User: The target is a glutathione S-transferase from Pseudomonadota, and the binder is an 84-residue minibinder.

Target sequence: MILHDLSAGMHPRRVRIFMAEKGISIERREVDAAGGANALPDFLRLNPLGKLPVLELDDGSAIAESLAICRYLEALHPQPPLMGQTPQGSAHIEMWTLRMDHELSQPIALAFVHSSDFYRGRVEQVPEVAGWARNRALQTMAWLDGELAERSHIAGDDYTLADIVAQCACVLGKAVGLRIPPEMTNLSRWFAQVSARPTARA

Starting binder: GMTLEELIEELEDVAQFFPPKFLEILEEFKKALNNPEAARAILKELQKYINTSDLYGKQKEEIDELLEKMAKIVGLKPEELKKQ

Structure prediction before any mutation:
């Protein structure tokens, strides 16, 4: 298998951390997204949306979407469990993973698209959209700070894919000057804890 | 205050989407930490890269602040860093 990767990307980083937590190694192939390689026909055959990451299987088929890739890898390597082991536990972790993806990752990514120098000249950037997206992200952070008053991790007492998704989002936030406000002490404690894991820099 | 290692990690996070050349220079800085003269020279190279880039606003301000904090730890005067 080959992981088509973008080292700076938030979504590919989810897969790298997931693999590191599982102790698995897959050949990584860096895609020159800045040079437009992800828009070329050879890449679009793997993912017609032109997005990274993509896991290419040995038969030439591909799995796109970081969370789908993680689900595939969880099935192949169930230990340590990052996505639950019972129907209820797995649904609970997926609920929190999707909440982190939709309510935290997406606003921060939107703020990045509309404010970063990386996208200048590549998209029509709208500063008011970036501002709105930053405020949505801050609202989610305030909510998460309250949730983390009573538990150590996003979905409960255990480190899961939900923590990986949330931590990757917070790290992307740094690239657009969006940091966890210091008064959000529970979220700050959580972020320090999950970022201290040896796998956090995969 | 933050350790040098923590400052390097913060710089990597803030500069996630920089051209590979910047991150390569940062890796050389990390390898040179046992040689203060080399570390100071490479830190000047990082600041020169930032100053000749198209960066502006809050992102540049955060990177300038991180580089200044790193300079203090490795014994480089802020005025030497600002000469770029």
């Amino acid at each position: 298998m080959i992981l088509h990767d973008l080292s700076a990307g938030m979504h590919p980083r989810r897969v790298r951390i997931f693999m590191a937590e599982k102790g698995i190694s897959i050949e990584r192939r860096e895609v020159d997204a800045a040079g437009g390689a992800n828009a070329l026909p050879d890449f679009l055959r793997l993912n017609p949306l032109g997005k990274l990451p993509v896991l290419e299987l040995d038969d030439g088929s591909a799995i796109a979407e970081s969370l789908a890739i993680c689900r595939y890898l969880e099935a192949l390597h169930p230990q340590p469990p990052l996505m639950g082991q019972t129907p209820q536990g797995s649904a609970h972790i997926e609920m929190w993973t999707l909440r982190m993806d939709h309510e935290l990752s997406q606003p921060i990514a939107l703020a990045f698209v509309h404010s970063s120098d990386f996208y200048r000249g590549r998209v029509e950037q709208v500063p008011e959209v970036a501002g709105w997206a930053r405020n949505r992200a801050l609202q989610t952070m305030a909510w998460l700070d309250g949730e983390l008053a009573e538990r150590s991790h996003i979905a409960g007492d255990d480190y899961t894919l939900a923590d990986i998704v949330a931590q990757c989002a917070c790290v992307l936030g740094k690239a657009v000057g969006l940091r966890i406000p210091p008064e959000m002490t529970n979220l700050s404690r959580w972020f320090a804890q999950v970022s201290a894991r040896p796998t956090a820099r995969a | 205050g933050m350790t040098l290692e923590e400052l390097i990690e913060e710089l990597e996070d803030v500069a996630q989407f920089f051209p590979p050349k910047f991150l390569e220079i940062l890796e050389e800085f990390k390898k040179a930490l046992n040689n203060p003269e080399a570390a100071r020279a490479i830190l000047k190279e990082l600041q020169k890269y930032i100053n000749t880039s198209d960066l502006y606003g809050k992102q540049k301000e955060e990177i300038d602040e991180l580089l200044e904090k790193m300079a203090k730890i490795v014994g480089l005067k802020p005025e030497e860093l600002k000469k770029q």

Where do they meet?

Reply: The target's site is mostly helical. It has a nonpolar patch, including Ala8, Phe112, Phe118, Val171, Leu172 and Ala175, with charged residues nearby: Asp117, Arg120, Lys174, Arg179 and Arg201. No binder here has been made or tested, so all structures and outcomes are predictions. Each trial mutates the baseline, meaning the best binder so far, and is compared with it.

User: What does Gln59Leu do?

Reply: Gln59, in the binder's fourth helix, hydrogen-bonds to the backbone of target Ala175. The variant scores below the baseline. It has no reliable placement on the target, possibly because leucine's side chain cannot form that bond.

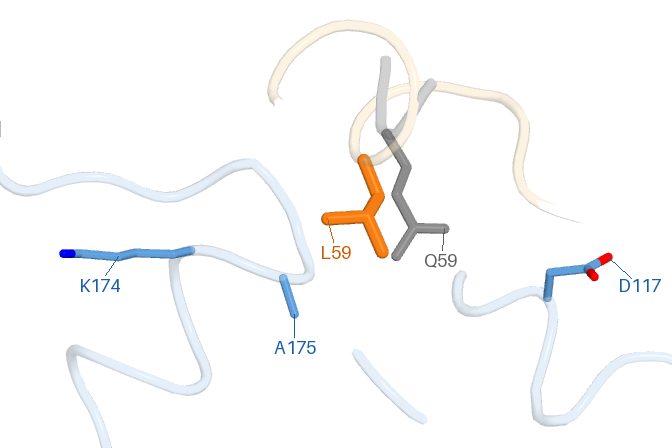
Gln59Leu is shown with the old side chain in gray, the new one in orange, and target Asp117, Lys174 and Ala175 in blue. Only one of the repeated predictions is pictured each time, with dashes for its possible hydrogen bonds; the discussion ignores those that don't recur across predictions.

User: And Phe17Val with Tyr56Leu?

Reply: Phe17, in the binder's first helix, nestles against target Ala8, Phe112, Phe118 and Leu172. Binder Tyr56, in a loop, touches and hydrogen-bonds to target Arg120. The predicted effect is strongly negative, and the binding position becomes uncertain. Losing either ring could be responsible.

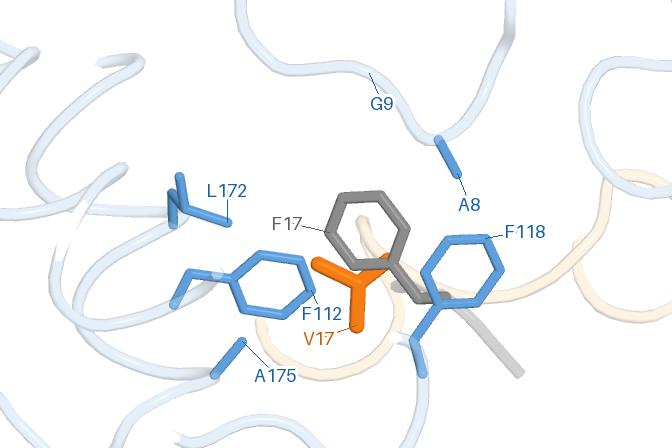
Phe17Val is shown with target Ala8, Phe112, Phe118 and Leu172.

User: What about Gln16Lys with Phe17Lys?

Reply: Beside Phe17 and its nonpolar contacts, binder Gln16 touches target Ala175 and hydrogen-bonds to the backbone of Val171. This pair is far inferior by the score. No dependable complex emerges. Burying charge in a nonpolar patch is probably costly, though the two effects cannot be separated.

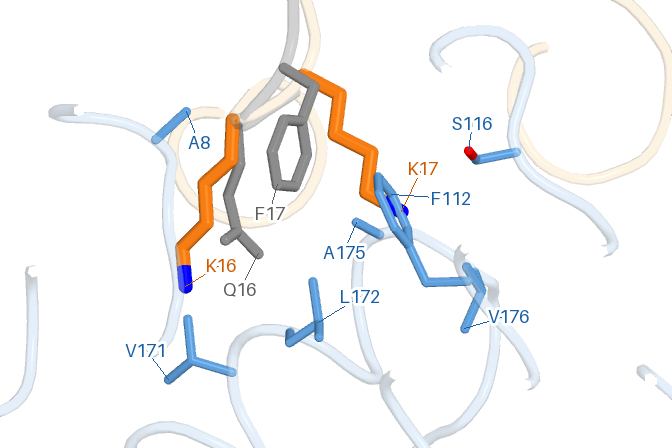
Gln16Lys and Phe17Lys are laid onto the earlier design's pose, near target Phe112, Val171, Leu172 and Ala175.

User: How does Glu62Ser fare?

Reply: Glu62, in the binder's fourth helix, forms a salt bridge with target Arg179. Serine scores far below the baseline, with no settled placement. Being short and neutral, it presumably cannot replace that charge pair.

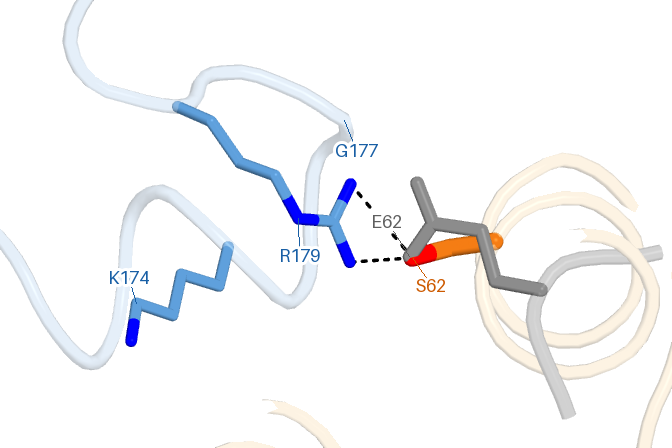
Glu62Ser appears with target Lys174, Gly177 and Arg179.

User: And Asp54Ser with Glu62Arg?

Reply: Binder Asp54, in the loop, only grazes target Arg120, while binder Glu62 pairs with target Arg179. The predicted effect is strongly negative, and the arrangement is unresolved. An arginine facing Arg179 may be repelled, although Asp54Ser could contribute too.

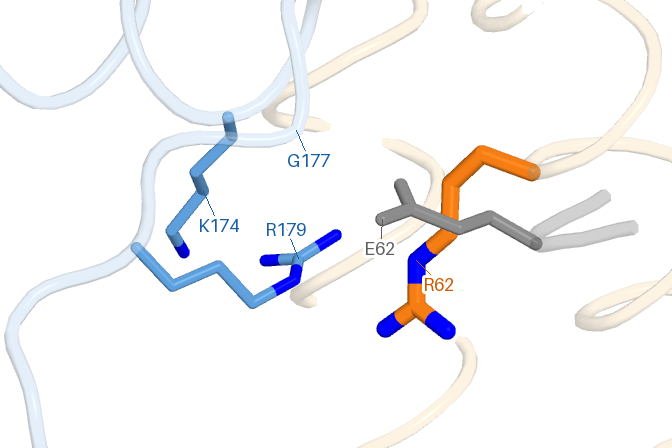
Glu62Arg appears with target Lys174, Gly177 and Arg179.

User: What does Phe17Val do alone?

Reply: It replaces the ring that meets target Ala8, Phe112, Phe118 and Leu172. The variant is inferior by the score. Its contacts are uncertain, but valine is probably too small to span the patch.

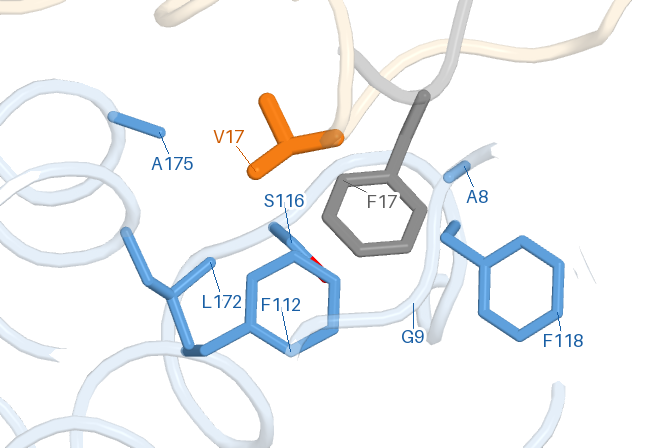
Phe17Val is drawn among target Ala8, Phe112, Phe118 and Leu172.

User: And Phe17Asp?

Reply: The same ring on the nonpolar patch gives way to a short acid. This scores far below the baseline, without a trustworthy placement. Aspartate likely sacrifices the packing and also resists being taken out of water.

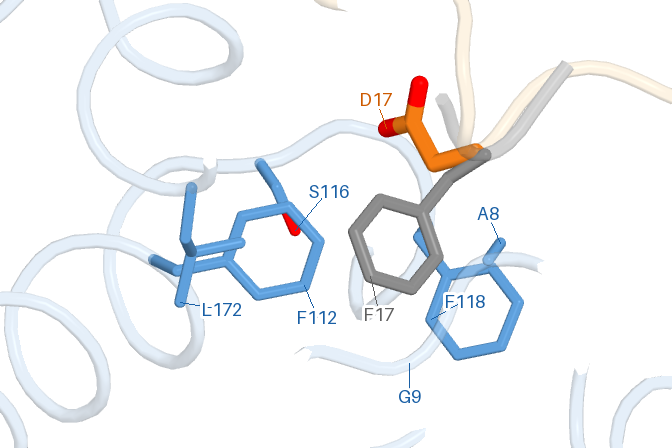
Phe17Asp is laid onto the earlier design's pose, near target Ala8, Phe112, Phe118 and Leu172.

User: What about Glu10Asp with Tyr56Lys?

Reply: Glu10, in the binder's first helix, forms salt bridges with target Lys174 and Arg179, and binder Tyr56 leans on and hydrogen-bonds to target Arg120. The predicted effect is positive, so this variant replaces the starting design as the baseline.

Asp10 keeps both salt bridges, while the backbone of Lys56 hydrogen-bonds to target Asp117. Binder Leu55 and Gln59 now touch Asp117 too, with Gln59 bonding to its backbone instead of Ala175's. Binder Gln16 loses its bond to target Val171. The regrouping around Asp117 may explain the gain, but neither mutation can be credited alone.

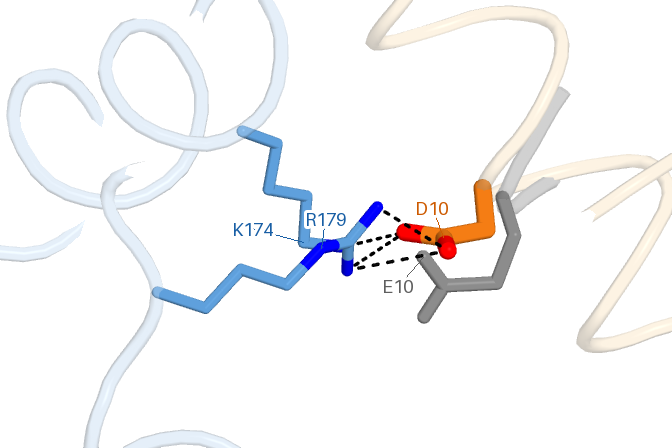
Glu10Asp is shown with target Lys174 and Arg179.

User: How does Leu55Tyr fare?

Reply: Leu55, in the binder's loop, rests against target Asp117. Tyrosine scores far above the baseline and is carried forward. It keeps that contact and also reaches target Phe118, which suggests that the larger ring covers more of the site.

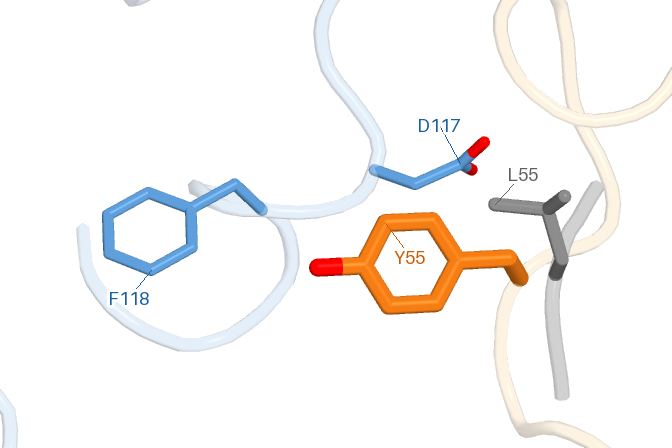
Leu55Tyr appears with target Asp117 and Phe118.

User: And Glu12Arg?

Reply: Glu12, in the binder's first helix, makes a salt bridge with target Arg201. By the score, the mutation is inferior. Arg12 finds no lasting partner, and binder Tyr55 leaves target Phe118. Binder Glu9 takes up a bridge to Arg201 and binder Gln16 touches target Leu172, but these apparently do not make up for the charge reversal.

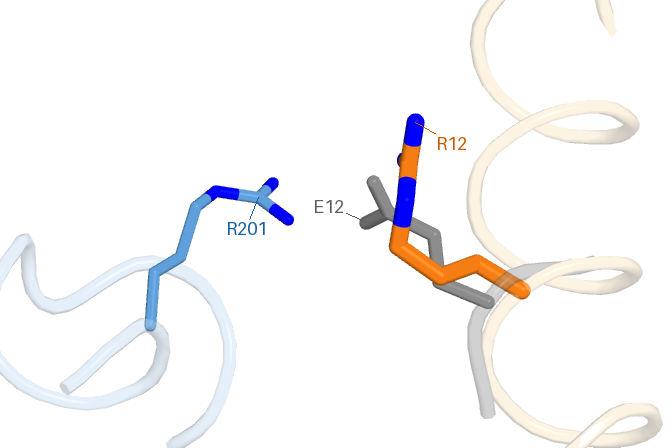
Glu12Arg is drawn with target Arg201.

User: What does Phe17Val do on this baseline?

Reply: Here the ring contacts target Ala8, Gly9, Phe112, Phe118 and Leu172. The predicted effect is strongly negative. Valine retains only Ala8 and Phe112. Binder Tyr55, Gln59 and Glu62 also each lose a contact, with target Phe118, Asp117 and Gly177 respectively, so the ring seems to help seat the wider interface.

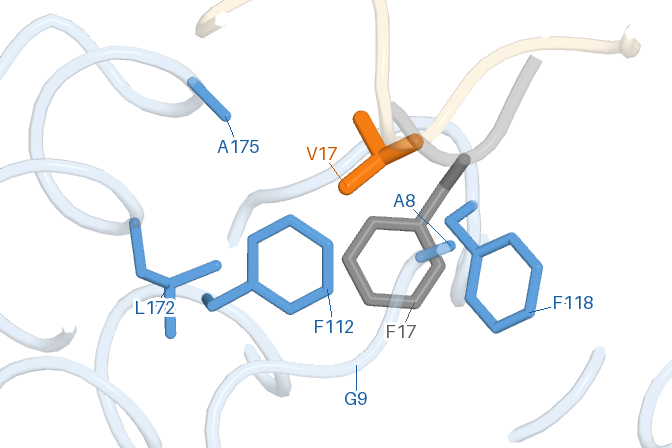
Phe17Val is shown with target Ala8, Gly9, Phe112, Phe118 and Leu172.

User: What about Gln16Met?

Reply: Binder Gln16 now touches target Ala8 and hydrogen-bonds to the backbone of Gly9. Methionine is superior by the score and joins the baseline. It lies against target Arg13 and Val171. A flexible, nonpolar side chain plausibly suits this edge of the patch better than an amide.

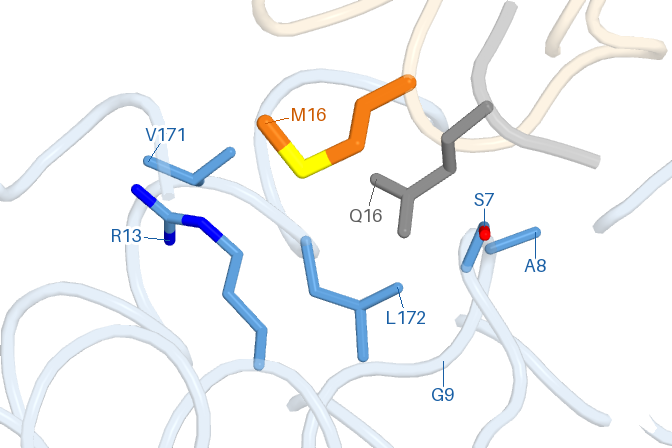
Gln16Met appears with target Ala8, Gly9, Arg13 and Val171.

User: And Asp10Ala with Lys58Glu?

Reply: Binder Asp10 bridges to target Lys174 and Arg179, while Lys58, in the binder's fourth helix, touches target Val176. Together the mutations score far below the baseline, leaving the placement in doubt. The loss of Asp10's charge is a likely cause, but Lys58Glu may share the blame.

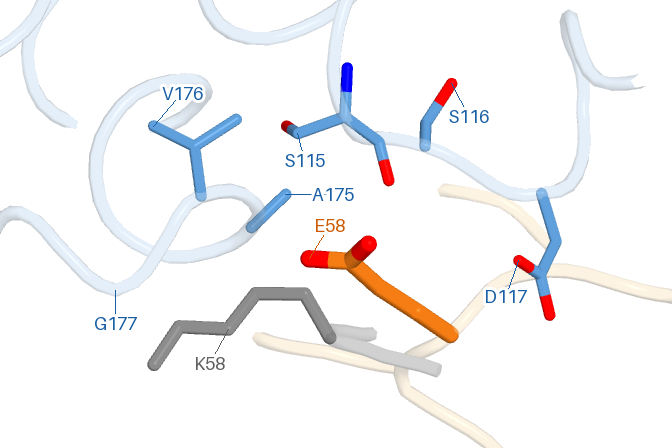
Lys58Glu is shown with target Asp117, Ala175 and Val176.

User: How do Lys56Arg and Leu66Phe fare together?

Reply: Binder Lys56 bonds through its backbone to target Asp117, and Leu66, in the binder's fourth helix, just brushes target Arg179. The pair is far inferior by the score. Arg56 keeps the bond but presses against target Arg120, which also gains a backbone hydrogen bond from binder Asp54. Phe66 remains marginal. Repulsion between the arginines is plausible, though this trial does not isolate it.

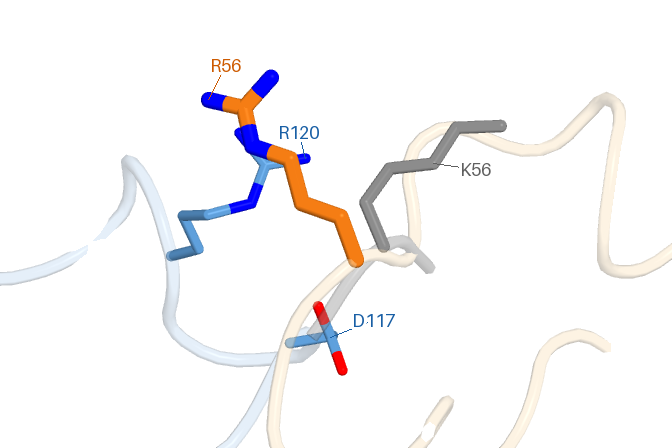
Lys56Arg is drawn with target Asp117 and Arg120.

User: What does Glu9Tyr do?

Reply: Glu9, in the binder's first helix, has no persistent target contact in this baseline. Its replacement has a strongly negative predicted effect. Tyrosine settles against target Arg201, binder Met16 trades target Arg13 for Leu172, and binder Phe17 trades target Val171 and Leu172 for Phe118. The new contact may pull the helix out of a better position.

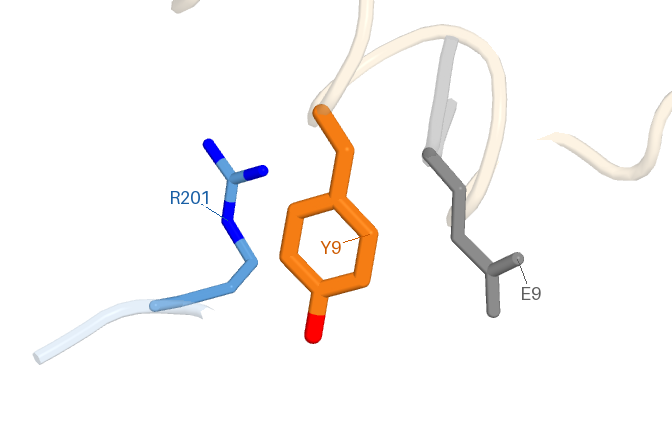
Glu9Tyr appears with target Arg201.

User: And Asp10Trp?

Reply: Binder Asp10 pairs with target Lys174 and Arg179. Tryptophan scores far below the baseline, and no convincing complex is predicted. A bulky neutral ring cannot make those salt bridges and may crowd the basic side chains.

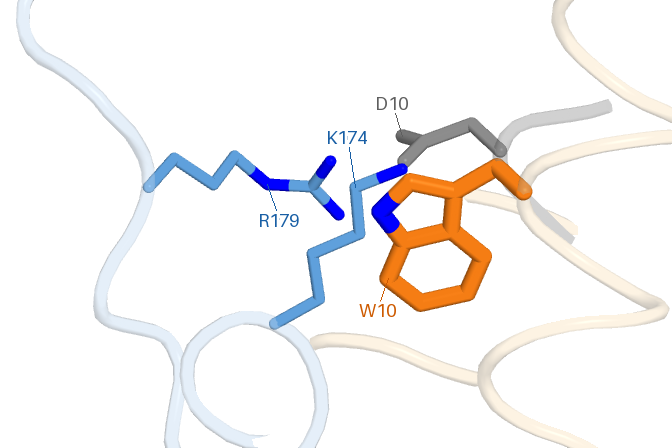
Asp10Trp is shown with target Lys174 and Arg179.

User: What about Phe17Tyr?

Reply: Binder Phe17 now sits against target Ala8, Phe112, Val171, Leu172 and Ala175. The predicted effect is negative. Tyrosine keeps Ala8, Phe112 and Leu172 but loses the others, and binder Met16 and Glu62 part from target Arg13 and Val176 respectively. The added hydroxyl probably fits poorly in these nonpolar surroundings.

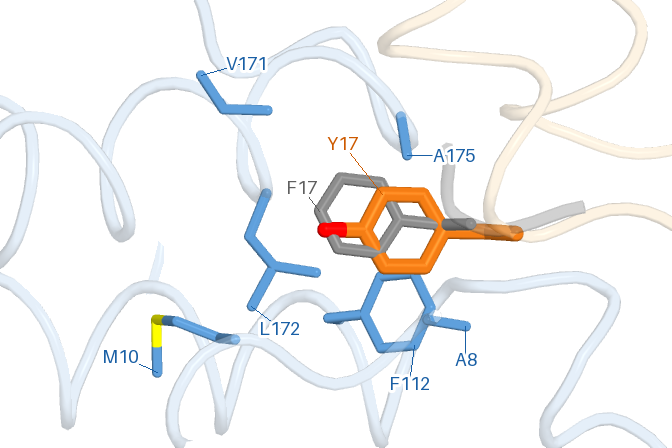
Phe17Tyr is drawn among target Ala8, Phe112, Val171, Leu172 and Ala175.

User: How does Gln59Lys fare?

Reply: Binder Gln59 now touches target Phe112, Ser116 and Asp117. It hydrogen-bonds to the backbones of Asp117 and Phe118, and its own backbone bonds to Asp117. Lysine is far inferior by the score, with no reliable placement. An amide can both donate and accept hydrogen bonds, whereas lysine's side chain only donates, so the network likely breaks.

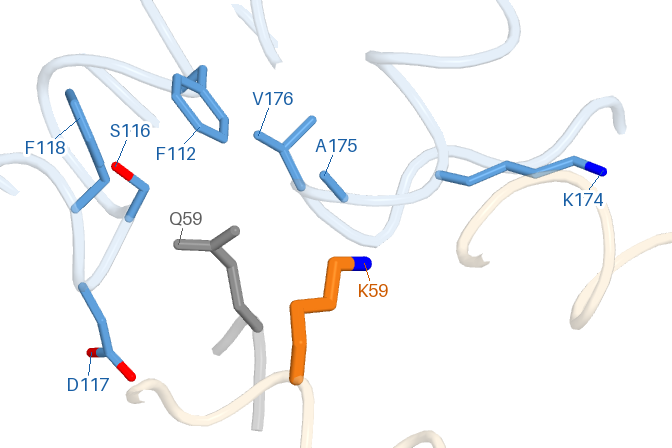
Gln59Lys appears with target Phe112, Ser116, Asp117 and Phe118.

User: Which design is best overall?

Reply: The one carrying Glu10Asp, Gln16Met, Leu55Tyr and Tyr56Lys, which scores far above the start.

Final binder: GMTLEELIEDLEDVAMFFPPKFLEILEEFKKALNNPEAARAILKELQKYINTSDYKGKQKEEIDELLEKMAKIVGLKPEELKKQ

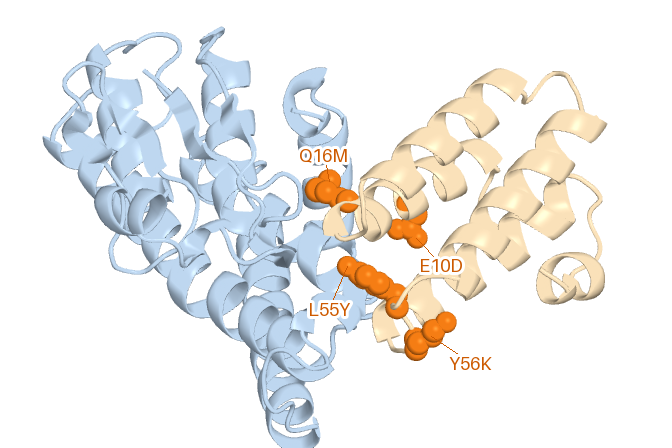
The whole final complex is shown with the target pale blue, the binder pale orange, and side chains that differ from the start as orange spheres.

User: What does this target want from a binder?

Reply: The predictions favor a nonpolar center flanked by acids. On the binder's first helix, Phe17 covers the nonpolar patch and Met16 extends the packing to target Val171 and Arg13. The binder's acids meet the target's basic residues: Asp10 with Lys174 and Arg179, Glu12 with Arg201, and Glu62 with Arg179. Binder Asp13 also pairs with target Lys174, though no trial tests it.

They also favor a hold on target Asp117, through an aromatic residue at binder position 55, backbone hydrogen bonds from binder Lys56, Gly57 and Lys60, and the amide of binder Gln59.

In the binder, they disfavor smaller, charged or hydroxyl-bearing replacements for Phe17, loss of the acids at positions 10, 12 and 62, leucine or lysine at 59, and tyrosine at 9. Arginine at 56, close to target Arg120, is also suspect, although that evidence comes from a paired mutation.